# A Helical Minibinder at the Surface of an Alpha/Beta Hydrolase

The target was an alpha/beta hydrolase from Alphaproteobacteria: MTTAKLFIHGVPDSPAIWRPLLAALDLGETPVAVPALPGFTASLPAGFPATKEAYAAWAVGQAEALVAAHGPIDIVGHDWGALIAQRVAMLRPDLIRSWAISNAVIEPEYRGHRIARIWNTPLLGEIFMALSKPGKLAEGLAAQGMPADIAHEEAAQWANKDKRRAILKLYRSAKGLSFEHDWARDIDKLPAQGALIWGANDPYVELSVAQRYAANTGTPLSVIDGAGHWAIAERPAEVAEALRRFWAGL

The starting design was a minibinder of 69 residues: SEELQAHFAEQAENMKAKYEETGGTDPELKRLLDEFRAILAKGEEADYDELYDITWDFAEVAAEVIENQ

Modelled complex:
């Protein structure tokens, strides 16, 4: 019996970010869902507020659909998808066999990065988005180690106005990535079956954040040397091996 | 609400400052700022979704003006 897998991408990505890892995992007949965050590849649904709570509720719905067909699932998240995956596991531990997250974690002392602060600033965030050109985004992602074809595909989606608007609403709902007074209060509700997988050189969510979380919670941490924020695409074979070891030990 | 009114009043001042920083002559920035102010002046009747949409339109035009400077 195989456990179904749910993969949740982050900001500013799309489901395409998972492609190298899914190839390396070689999951065969395992049921896999790789949904796009509302507004990230298609238009934002009418009435969807794009808050962190709305994305978490949406992700619960994605998990419910898989659980109805296959039983409790493994959820995997990267960046904002990691934060959302943990929140799903906090809200609905009954749906979750395990949670594994990469390069973001709900941690009470983390105060966000510089880009998060810019996006959290009214008008300045909107102007920043308007000045951000797809070509420069693709170059920046590739320079950070993302495979060039994926960097190009991710950057092309930046032309989607709904994506840029959703990103600002999301970051502002989290006050620029601060969880101390809401989501981080529920860390003790997480199922014990969790894992952290971290690109050692992440400049946005530094390795020390993952190390502090692991020390405080006992959650196992796998460090991917030579990888940055997009370890799942930069070192997919190493990330796949870490995930396989984690799932084999459940 | 009083909090939303105060927020958008501050936003109007930020938009005015940005309009002036870009030269204070672009007619589309001026039109959007004036429209924003007119809606905000409705007080409790102001449509905050409209104010949000105008903010994005203003940001797009401001970015174009900045890039051409």
């Amino acid at each position: 019996m195989t456990t179904a897998k749910l993969f949740i991408h982050g900001v500013p990505d799309s489901p395409a970010i998972w492609r190298p890892l899914l190839a390396a995992l070689d999951l065969g007949e395992t049921p896999v869902a790789v949904p796009a965050l509302p507004g990230f590849t298609a238009s934002l649904p009418a009435g969807f507020p794009a808050t962190k709570e709305a994305y978490a509720a949406w992700a619960v719905g994605q998990a419910e659909a898989l659980v109805a067909a296959h039983g409790p699932i493994d959820i995997v998240g990267h960046d904002w998808g990691a934060l959302i995956a943990q929140r799903v596991a906090m809200l609905r531990p009954d749906l979750i066999r395990s949670w594994a997250i990469s390069n973001a974690v709900i941690e009470p002392e983390y105060r966000g990065h510089r880009i998060a602060r810019i996006w959290n600033t009214p008008l300045l965030g909107e102007i920043f988005m308007a000045l951000s050109k797809p070509g420069k985004l693709a170059e920046g992602l590739a320079a950070q180690g993302m495979p060039a074809d994926i960097a190009h595909e991710e950057a092309a989606q930046w032309a989607n106005k709904d994506k840029r608007r959703a990103i600002l609403k999301l970051y502002r709902s989290a006050k620029g990535l601060s969880f101390e007074h809401d989501w981080a209060r529920d860390i003790d509700k997480l199922p014990a079956q969790g894992a952290l997988i971290w690109g050692a050189n992440d400049p946005y969510v530094e390795l020390s954040v993952a190390q502090r979380y692991a020390a405080n919670t006992g959650t196992p941490l796998s460090v991917i040397d030579g990888a940055g924020h997009w370890a799942i695409a930069e070192r997919p074979a190493e990330v796949a091996e870490a995930l396989r070891r984690f799932w084999a030990g459940l | 609400s009083e909090e939303l009114q105060a927020h958008f009043a501050e936003q109007a001042e930020n938009m005015k400052a940005k309009y002036e920083e870009t030269g204070g002559t672009d007619p589309e920035l001026k039109r959007l700022l004036d429209e924003f102010r007119a809606i905000l002046a409705k007080g409790e009747e102001a449509d905050y979704d409209e104010l949000y949409d105008i903010t994005w339109d203003f940001a797009e035009v401001a970015a174009e003006v900045i890039e051409n400077q």

The site on the target had a largely nonpolar part and a basic part. The nonpolar patch ran from P122 and L123, in a loop, into a helix bearing I127, M129, A130 and L131, together with the acidic E126. Beside it lay a basic stretch that included R164, R165 and K169, with the hydrophobic L168 among them. The binder met this surface with helices 1 and 3.

All structures and effects on binding described here were a model's predictions, plausible but never measured. Each mutant carried one mutation and was compared with the parent sequence, meaning the best design up to that point.

## Outside the contact surface

The mutation E35R reversed a charge on binder helix 2, where the glutamate had no lasting contact with the target. Once it was in the sequence, predicted affinity was essentially unchanged. The arginine did not engage the target either, so the charge was probably too remote to matter. The starting design remained the parent sequence.

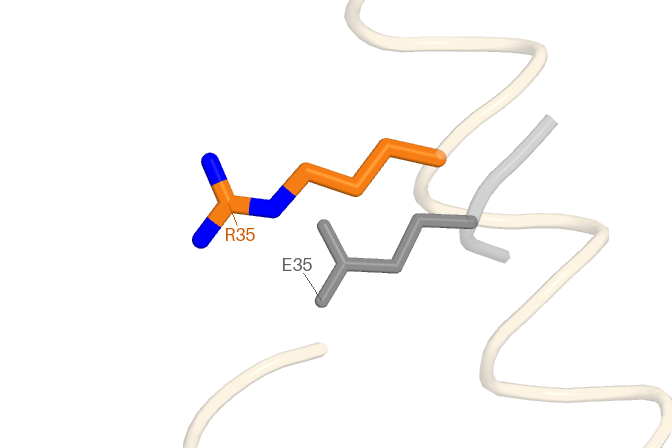
The E35R mutation, with the old side chain in gray and the new one in orange; target residues, blue in close-ups, were too distant to be drawn here. Dashes in these pictures mark polar contacts in a single prediction; some don't hold up in repeat predictions, and the text doesn't count them.

T22L replaced a threonine on binder helix 1 that also lacked a steady partner on the target. Following this mutation, computed affinity increased greatly relative to the parent sequence. L22 itself stayed clear of the target, but binder I66, on helix 3, now rested against target L131. Leucine suits a helix better than the beta-branched threonine and offers more nonpolar surface, so it may have steadied the binder's fold and the placement of helix 3. T22L was carried forward.

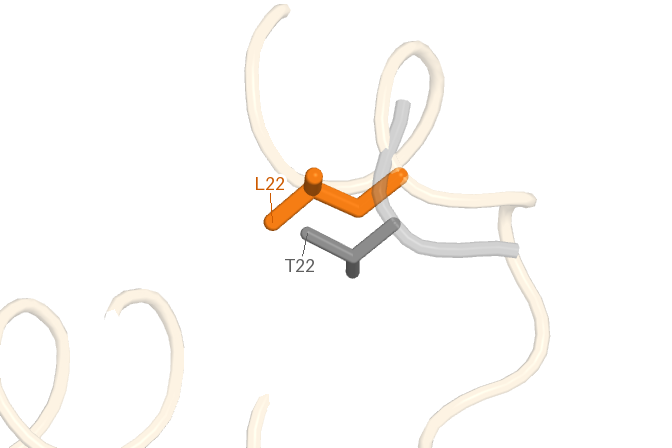
The T22L mutation, with no target residue near enough to be drawn.

## Around target L123, E126 and the basic stretch

W56R altered a tryptophan on binder helix 3 that lay against target E126, M129, R164, R165 and L168, spanning both parts of the site. With this mutation, the modelled complex seemed far more loosely bound. The arginine gave up those contacts and leaned on target K161, close to the positive charges of both K161 and R165. Binder I66 also left target L131.

New contacts on helix 1 did not compensate: binder H7 reached target R172, E10 met target P122, and N14 hydrogen-bonded to the P122 backbone. The likely cost was the loss of a broad aromatic surface, compounded by charge repulsion. W56 was retained.

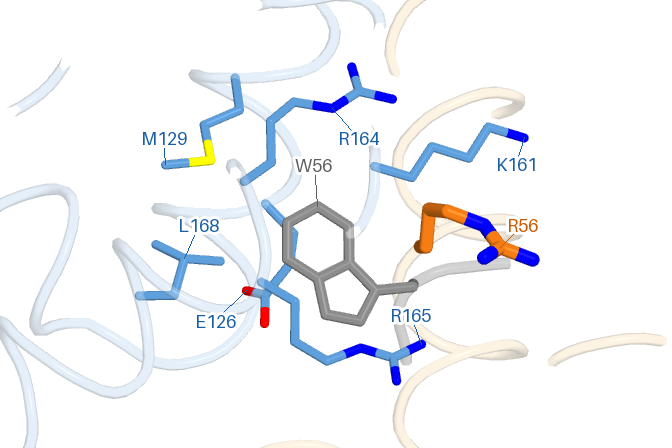
The W56R mutation with target E126, M129, K161, R164, R165 and L168.

One turn along helix 3, A59L enlarged an alanine that sat against target E126 and I127. The mutation was predicted to be strongly unfavorable for binding. The mutant could not be placed reliably on the target, so its contacts could not be read. The alanine's position suggested that the two helices approached too closely to admit a leucine. The mutation was dropped.

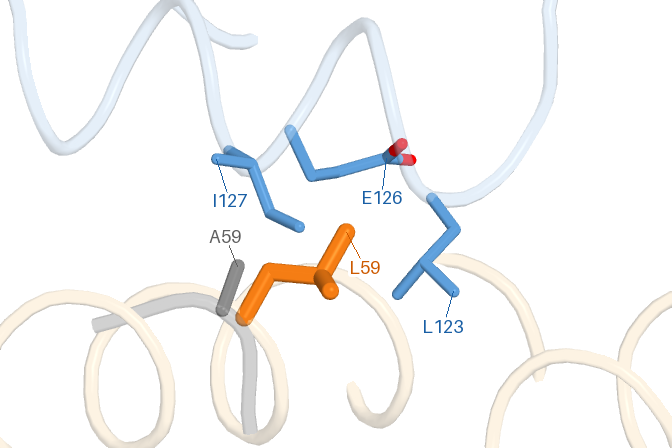
The A59L mutation with target L123, E126 and I127.

M15W exchanged a methionine on binder helix 1 that touched target L123. In the prediction, this mutant was likely a much looser binder than the parent sequence. The tryptophan still reached L123, but neighboring binder N14 no longer did. A large, rigid indole may have crowded a space to which methionine could adapt, although the small change in contacts did not fully explain so large an effect. M15 stayed.

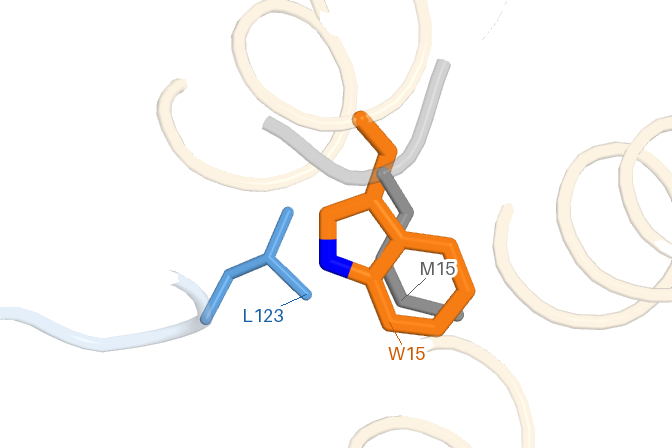
The M15W mutation with target L123.

Y52Q replaced a tyrosine on binder helix 3 that lay along target R165 and K169. With glutamine in place, expected affinity was about the same. Q52 formed a hydrogen bond to target E126 instead, and the helix 1 contacts seen with W56R reappeared: binder H7 with target R172, and binder E10 and N14 with target P122. These gains may have balanced the loss of the ring. The parent sequence kept Y52.

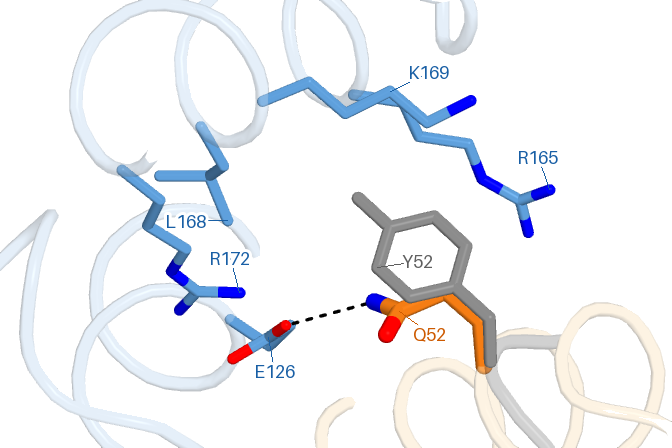
The Y52Q mutation with target E126, R165, L168, K169 and R172.

W56Y put a different aromatic residue where the binder's tryptophan touched target E126, M129, R164, R165 and L168. Predicted affinity decreased relative to the parent sequence. The tyrosine held on to E126, R165 and L168 but did not reach M129 or R164. Its smaller ring apparently did only part of the indole's work, consistent with a milder penalty than that of arginine. The mutation was not adopted.

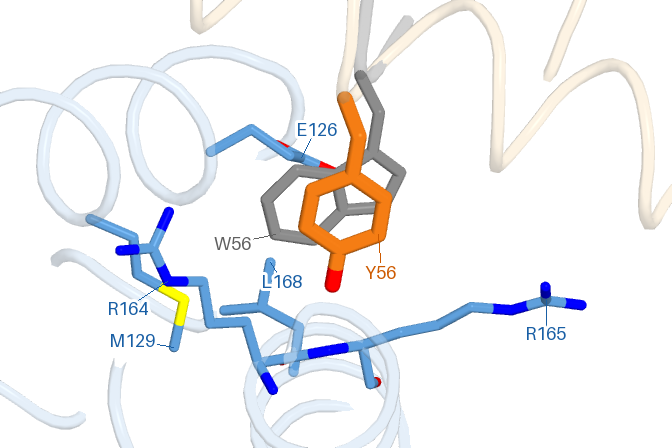
The W56Y mutation with target E126, M129, R164, R165 and L168.

## Helix 1 and the approach to target P122

F8Y added a hydroxyl group to a phenylalanine on binder helix 1 that had no regular contact with the target. The mutation was computed to be favorable for binding. Y8 made no such contact either, and the interface offered no explanation. An effect on the binder's own fold was possible but remained conjecture. F8Y joined T22L in the parent sequence.

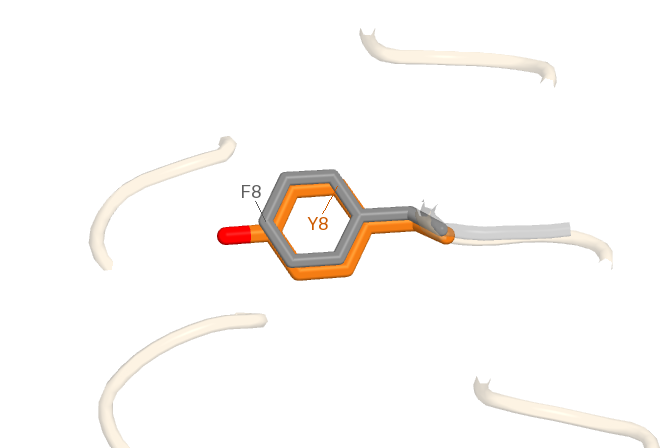
The F8Y mutation, with no target residue close enough to be shown.

Q11A shortened a glutamine on binder helix 1 that rested on target P122. The mutant was predicted to bind more tightly than the parent sequence. The alanine only grazed target P122 and L123, but binder H7 gained target R172, binder E10 met P122, and binder N14 hydrogen-bonded to the P122 backbone. On helix 3, D53 lost its salt bridge to target R165, and W56 lost touch with target R164.

A small, helix-favoring residue probably let helix 1 settle against the target loop. The same new contacts had appeared in mutants that did not improve, however, so they were unlikely to be the whole reason. Q11A was carried forward.

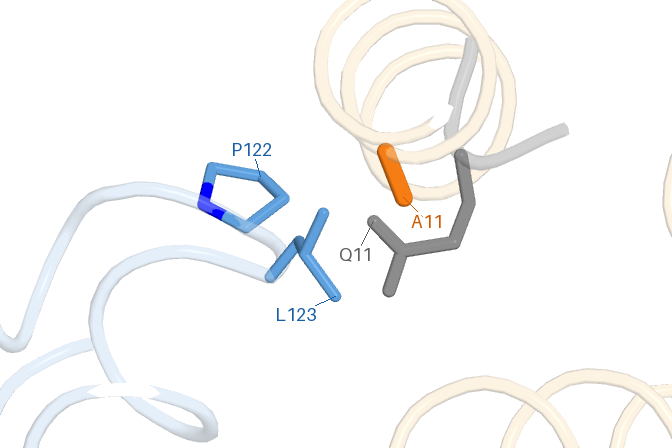
The Q11A mutation with target P122 and L123.

## Along helix 3

I54L swapped one aliphatic isomer for another at a binder position that did not steadily touch the target. Once leucine was present, modelled affinity was practically unchanged. L54 likewise stayed out of the interface and presumably filled a similar role within the binder. The parent sequence was left as it was.

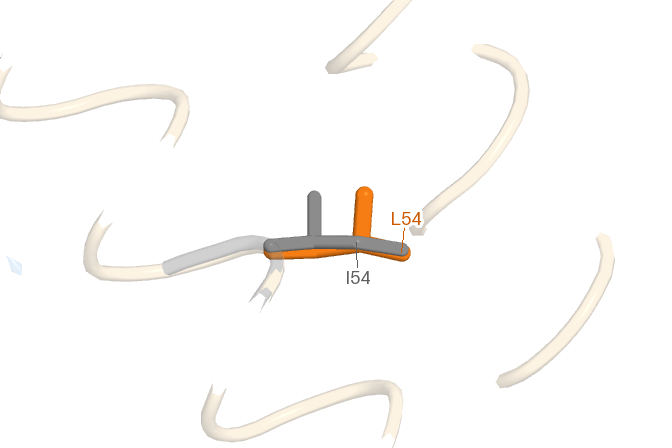
The I54L mutation, with no target residue within drawing range.

Near the binder's C terminus, E67R replaced a glutamate that touched target L131 and formed a salt bridge with target K133. Computed affinity was maintained following this charge reversal. The arginine lost both interactions but hydrogen-bonded to the backbone of target A130. Salt bridges at an interface rim often contribute little because water competes for the charges, so the exchange may have been roughly even. E67 was retained.

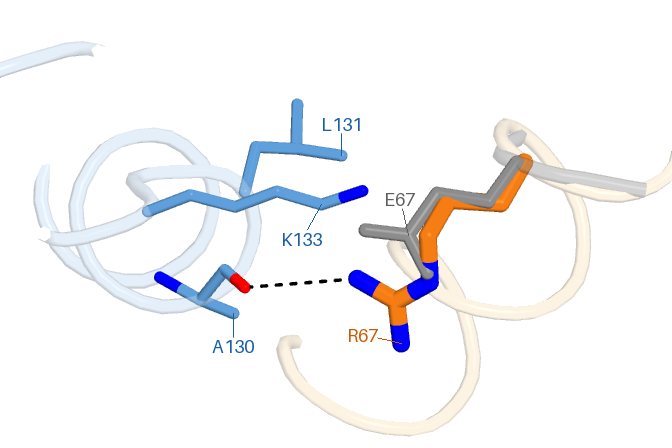
The E67R mutation with target A130, L131 and K133.

A59G removed the binder methyl group that lay against target E126 and I127. With glycine there, the predicted complex seemed just as tightly bound. G59 only brushed target L123, I127 and A130, while binder W56 regained target R164. Taken with A59L, this suggested that smallness mattered more at position 59 than the methyl group's own contacts. Alanine stayed in the parent sequence.

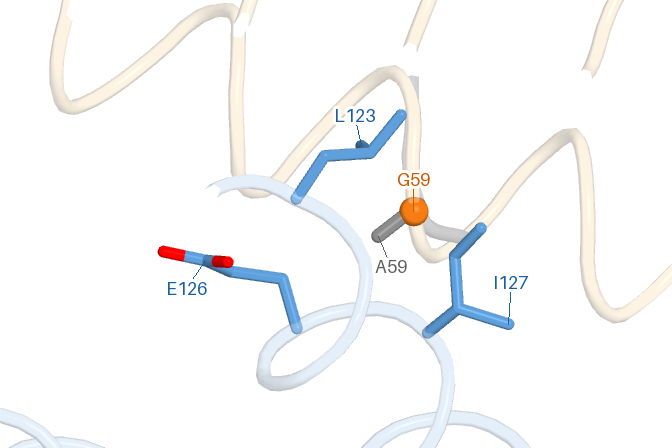
The A59G mutation with target L123, E126 and I127.

## The target loop and the binder around it

N14D changed an asparagine on binder helix 1 that touched target L123 and hydrogen-bonded to the backbone of target P122. The mutation was predicted to be unfavorable for binding. The aspartate kept the L123 contact but lost the hydrogen bond. Proline's backbone offers only a carbonyl acceptor, to which an amide can donate and an ionized carboxylate cannot. Since the side chains were nearly alike in shape, that chemical difference was the probable cause. N14 was kept.

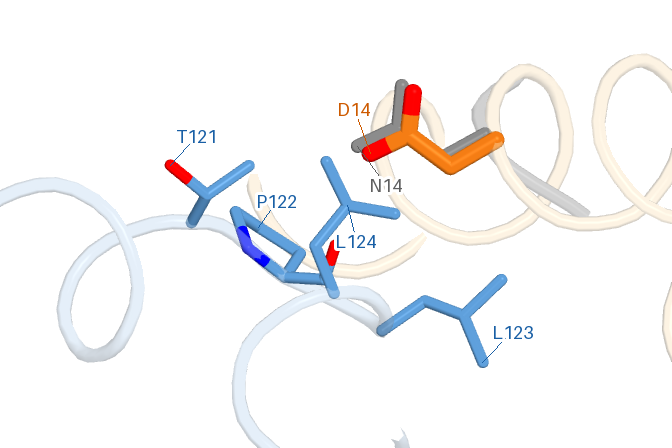
The N14D mutation with target T121, P122, L123 and L124.

H7Y replaced a histidine on binder helix 1 that lay against target P122 and R172. With tyrosine in the sequence, expected affinity stayed about level. Y7 preserved both contacts and added a hydrogen bond to R172. Either ring seemed to fit, and the added bond may have done little more than replace bonds to water. The mutation was not carried forward.

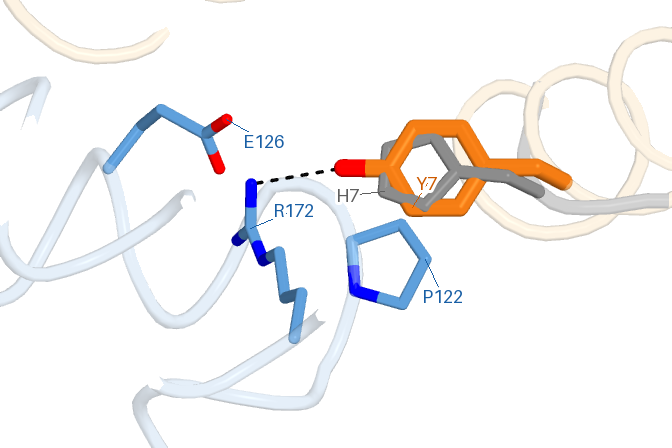
The H7Y mutation with target P122, E126 and R172.

F36H put a more polar ring on binder helix 2, where the phenylalanine had no persistent target contact. Predicted affinity held steady relative to the parent sequence. The histidine also remained outside the interface, and any change in internal packing apparently left the binding face undisturbed. F36 remained.

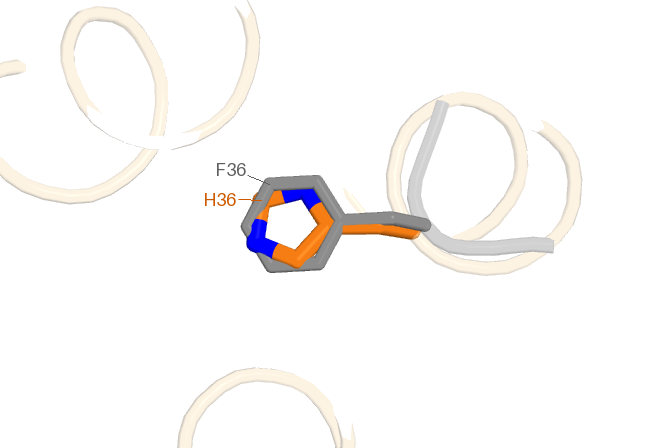
The F36H mutation, with no target residue near enough to appear.

F58W enlarged a ring on binder helix 3 that met target L123. The modelled complex seemed about as tightly bound as before. The tryptophan still met L123, and binder A11 made fuller contact with target P122. The position evidently had room for a larger ring but little use for it. The parent sequence kept F58.

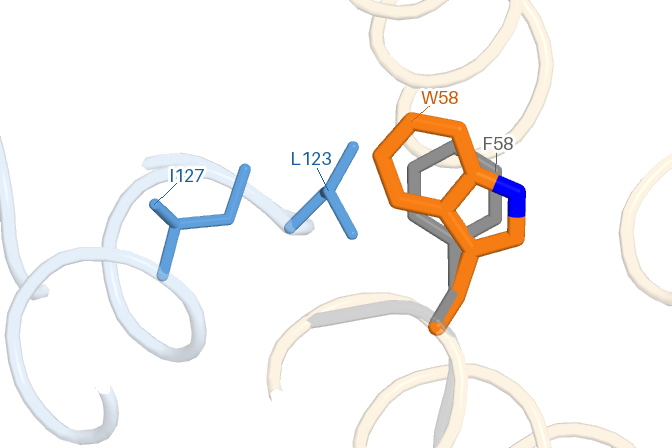
The F58W mutation with target L123 and I127.

M15F placed a phenyl ring where the binder's methionine touched target L123. The mutation was computed to be neutral for binding. F15 maintained that contact, which suggested that the trouble with tryptophan had been its size or shape rather than aromaticity, although the parent sequence had changed in between. Methionine was retained.

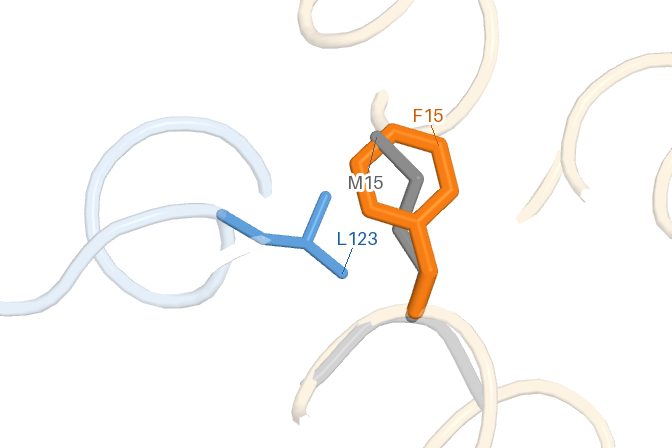
The M15F mutation with target L123.

A11E introduced a glutamate where the binder's alanine lightly touched target P122 and L123. By prediction, the mutant was likely a looser binder than the parent sequence. E11 made fuller contact with both residues and hydrogen-bonded to the L123 backbone, and binder Y52 gained contact with target R165. The new carboxylate, however, lay close to target E126. Repulsion and the cost of shielding a charge from water probably outweighed the added contacts. Since neutral glutamine had also ranked below alanine, size may have contributed as well. A11 was kept.

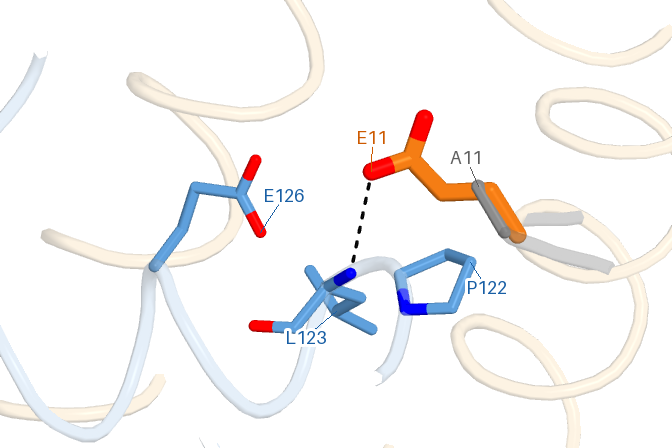
The A11E mutation with target P122, L123 and E126.

## The interface as a whole

The best design combined F8Y, Q11A and T22L and was predicted to bind far better than the starting design. Its sequence was: SEELQAHYAEAAENMKAKYEELGGTDPELKRLLDEFRAILAKGEEADYDELYDITWDFAEVAAEVIENQ

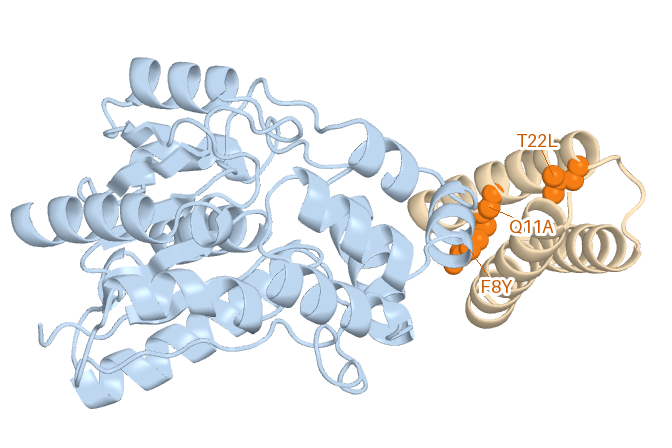
The whole final complex, with the target in pale blue, the binder in pale orange and the side chains that differed from the start as orange spheres.

The final interface was modelled with confidence. Binder helix 1 followed the target's P122 and L123 loop, with binder K18 reaching target I127 and binder E3 forming a salt bridge with target K175. On helix 3, W56 lay against target E126, M129, L168 and R165, while E60 paired with target K161. Binder A59, A62, A63 and I66 covered the target helix from E126 to L131.

The predictions favored a binder with a broad aromatic side chain at position 56, where tryptophan outranked tyrosine, and a hydrogen-bond donor such as asparagine at 14 for the backbone of target P122. They favored small residues facing the target at 11 (alanine) and 59 (alanine or glycine). Around target L123, they accepted methionine or phenylalanine at binder position 15 and phenylalanine or tryptophan at 58. Leucine at 22 and tyrosine at 8 were preferred despite having no steady target contact, while binder positions 7, 52 and 67 tolerated the alternatives tried.

The choices to avoid, according to the same predictions, were excess bulk, as with leucine at binder position 59 or tryptophan at 15, and poorly placed charge: arginine at 56 beside the target's basic stretch, glutamate at 11 near target E126, and aspartate at 14 facing the target backbone.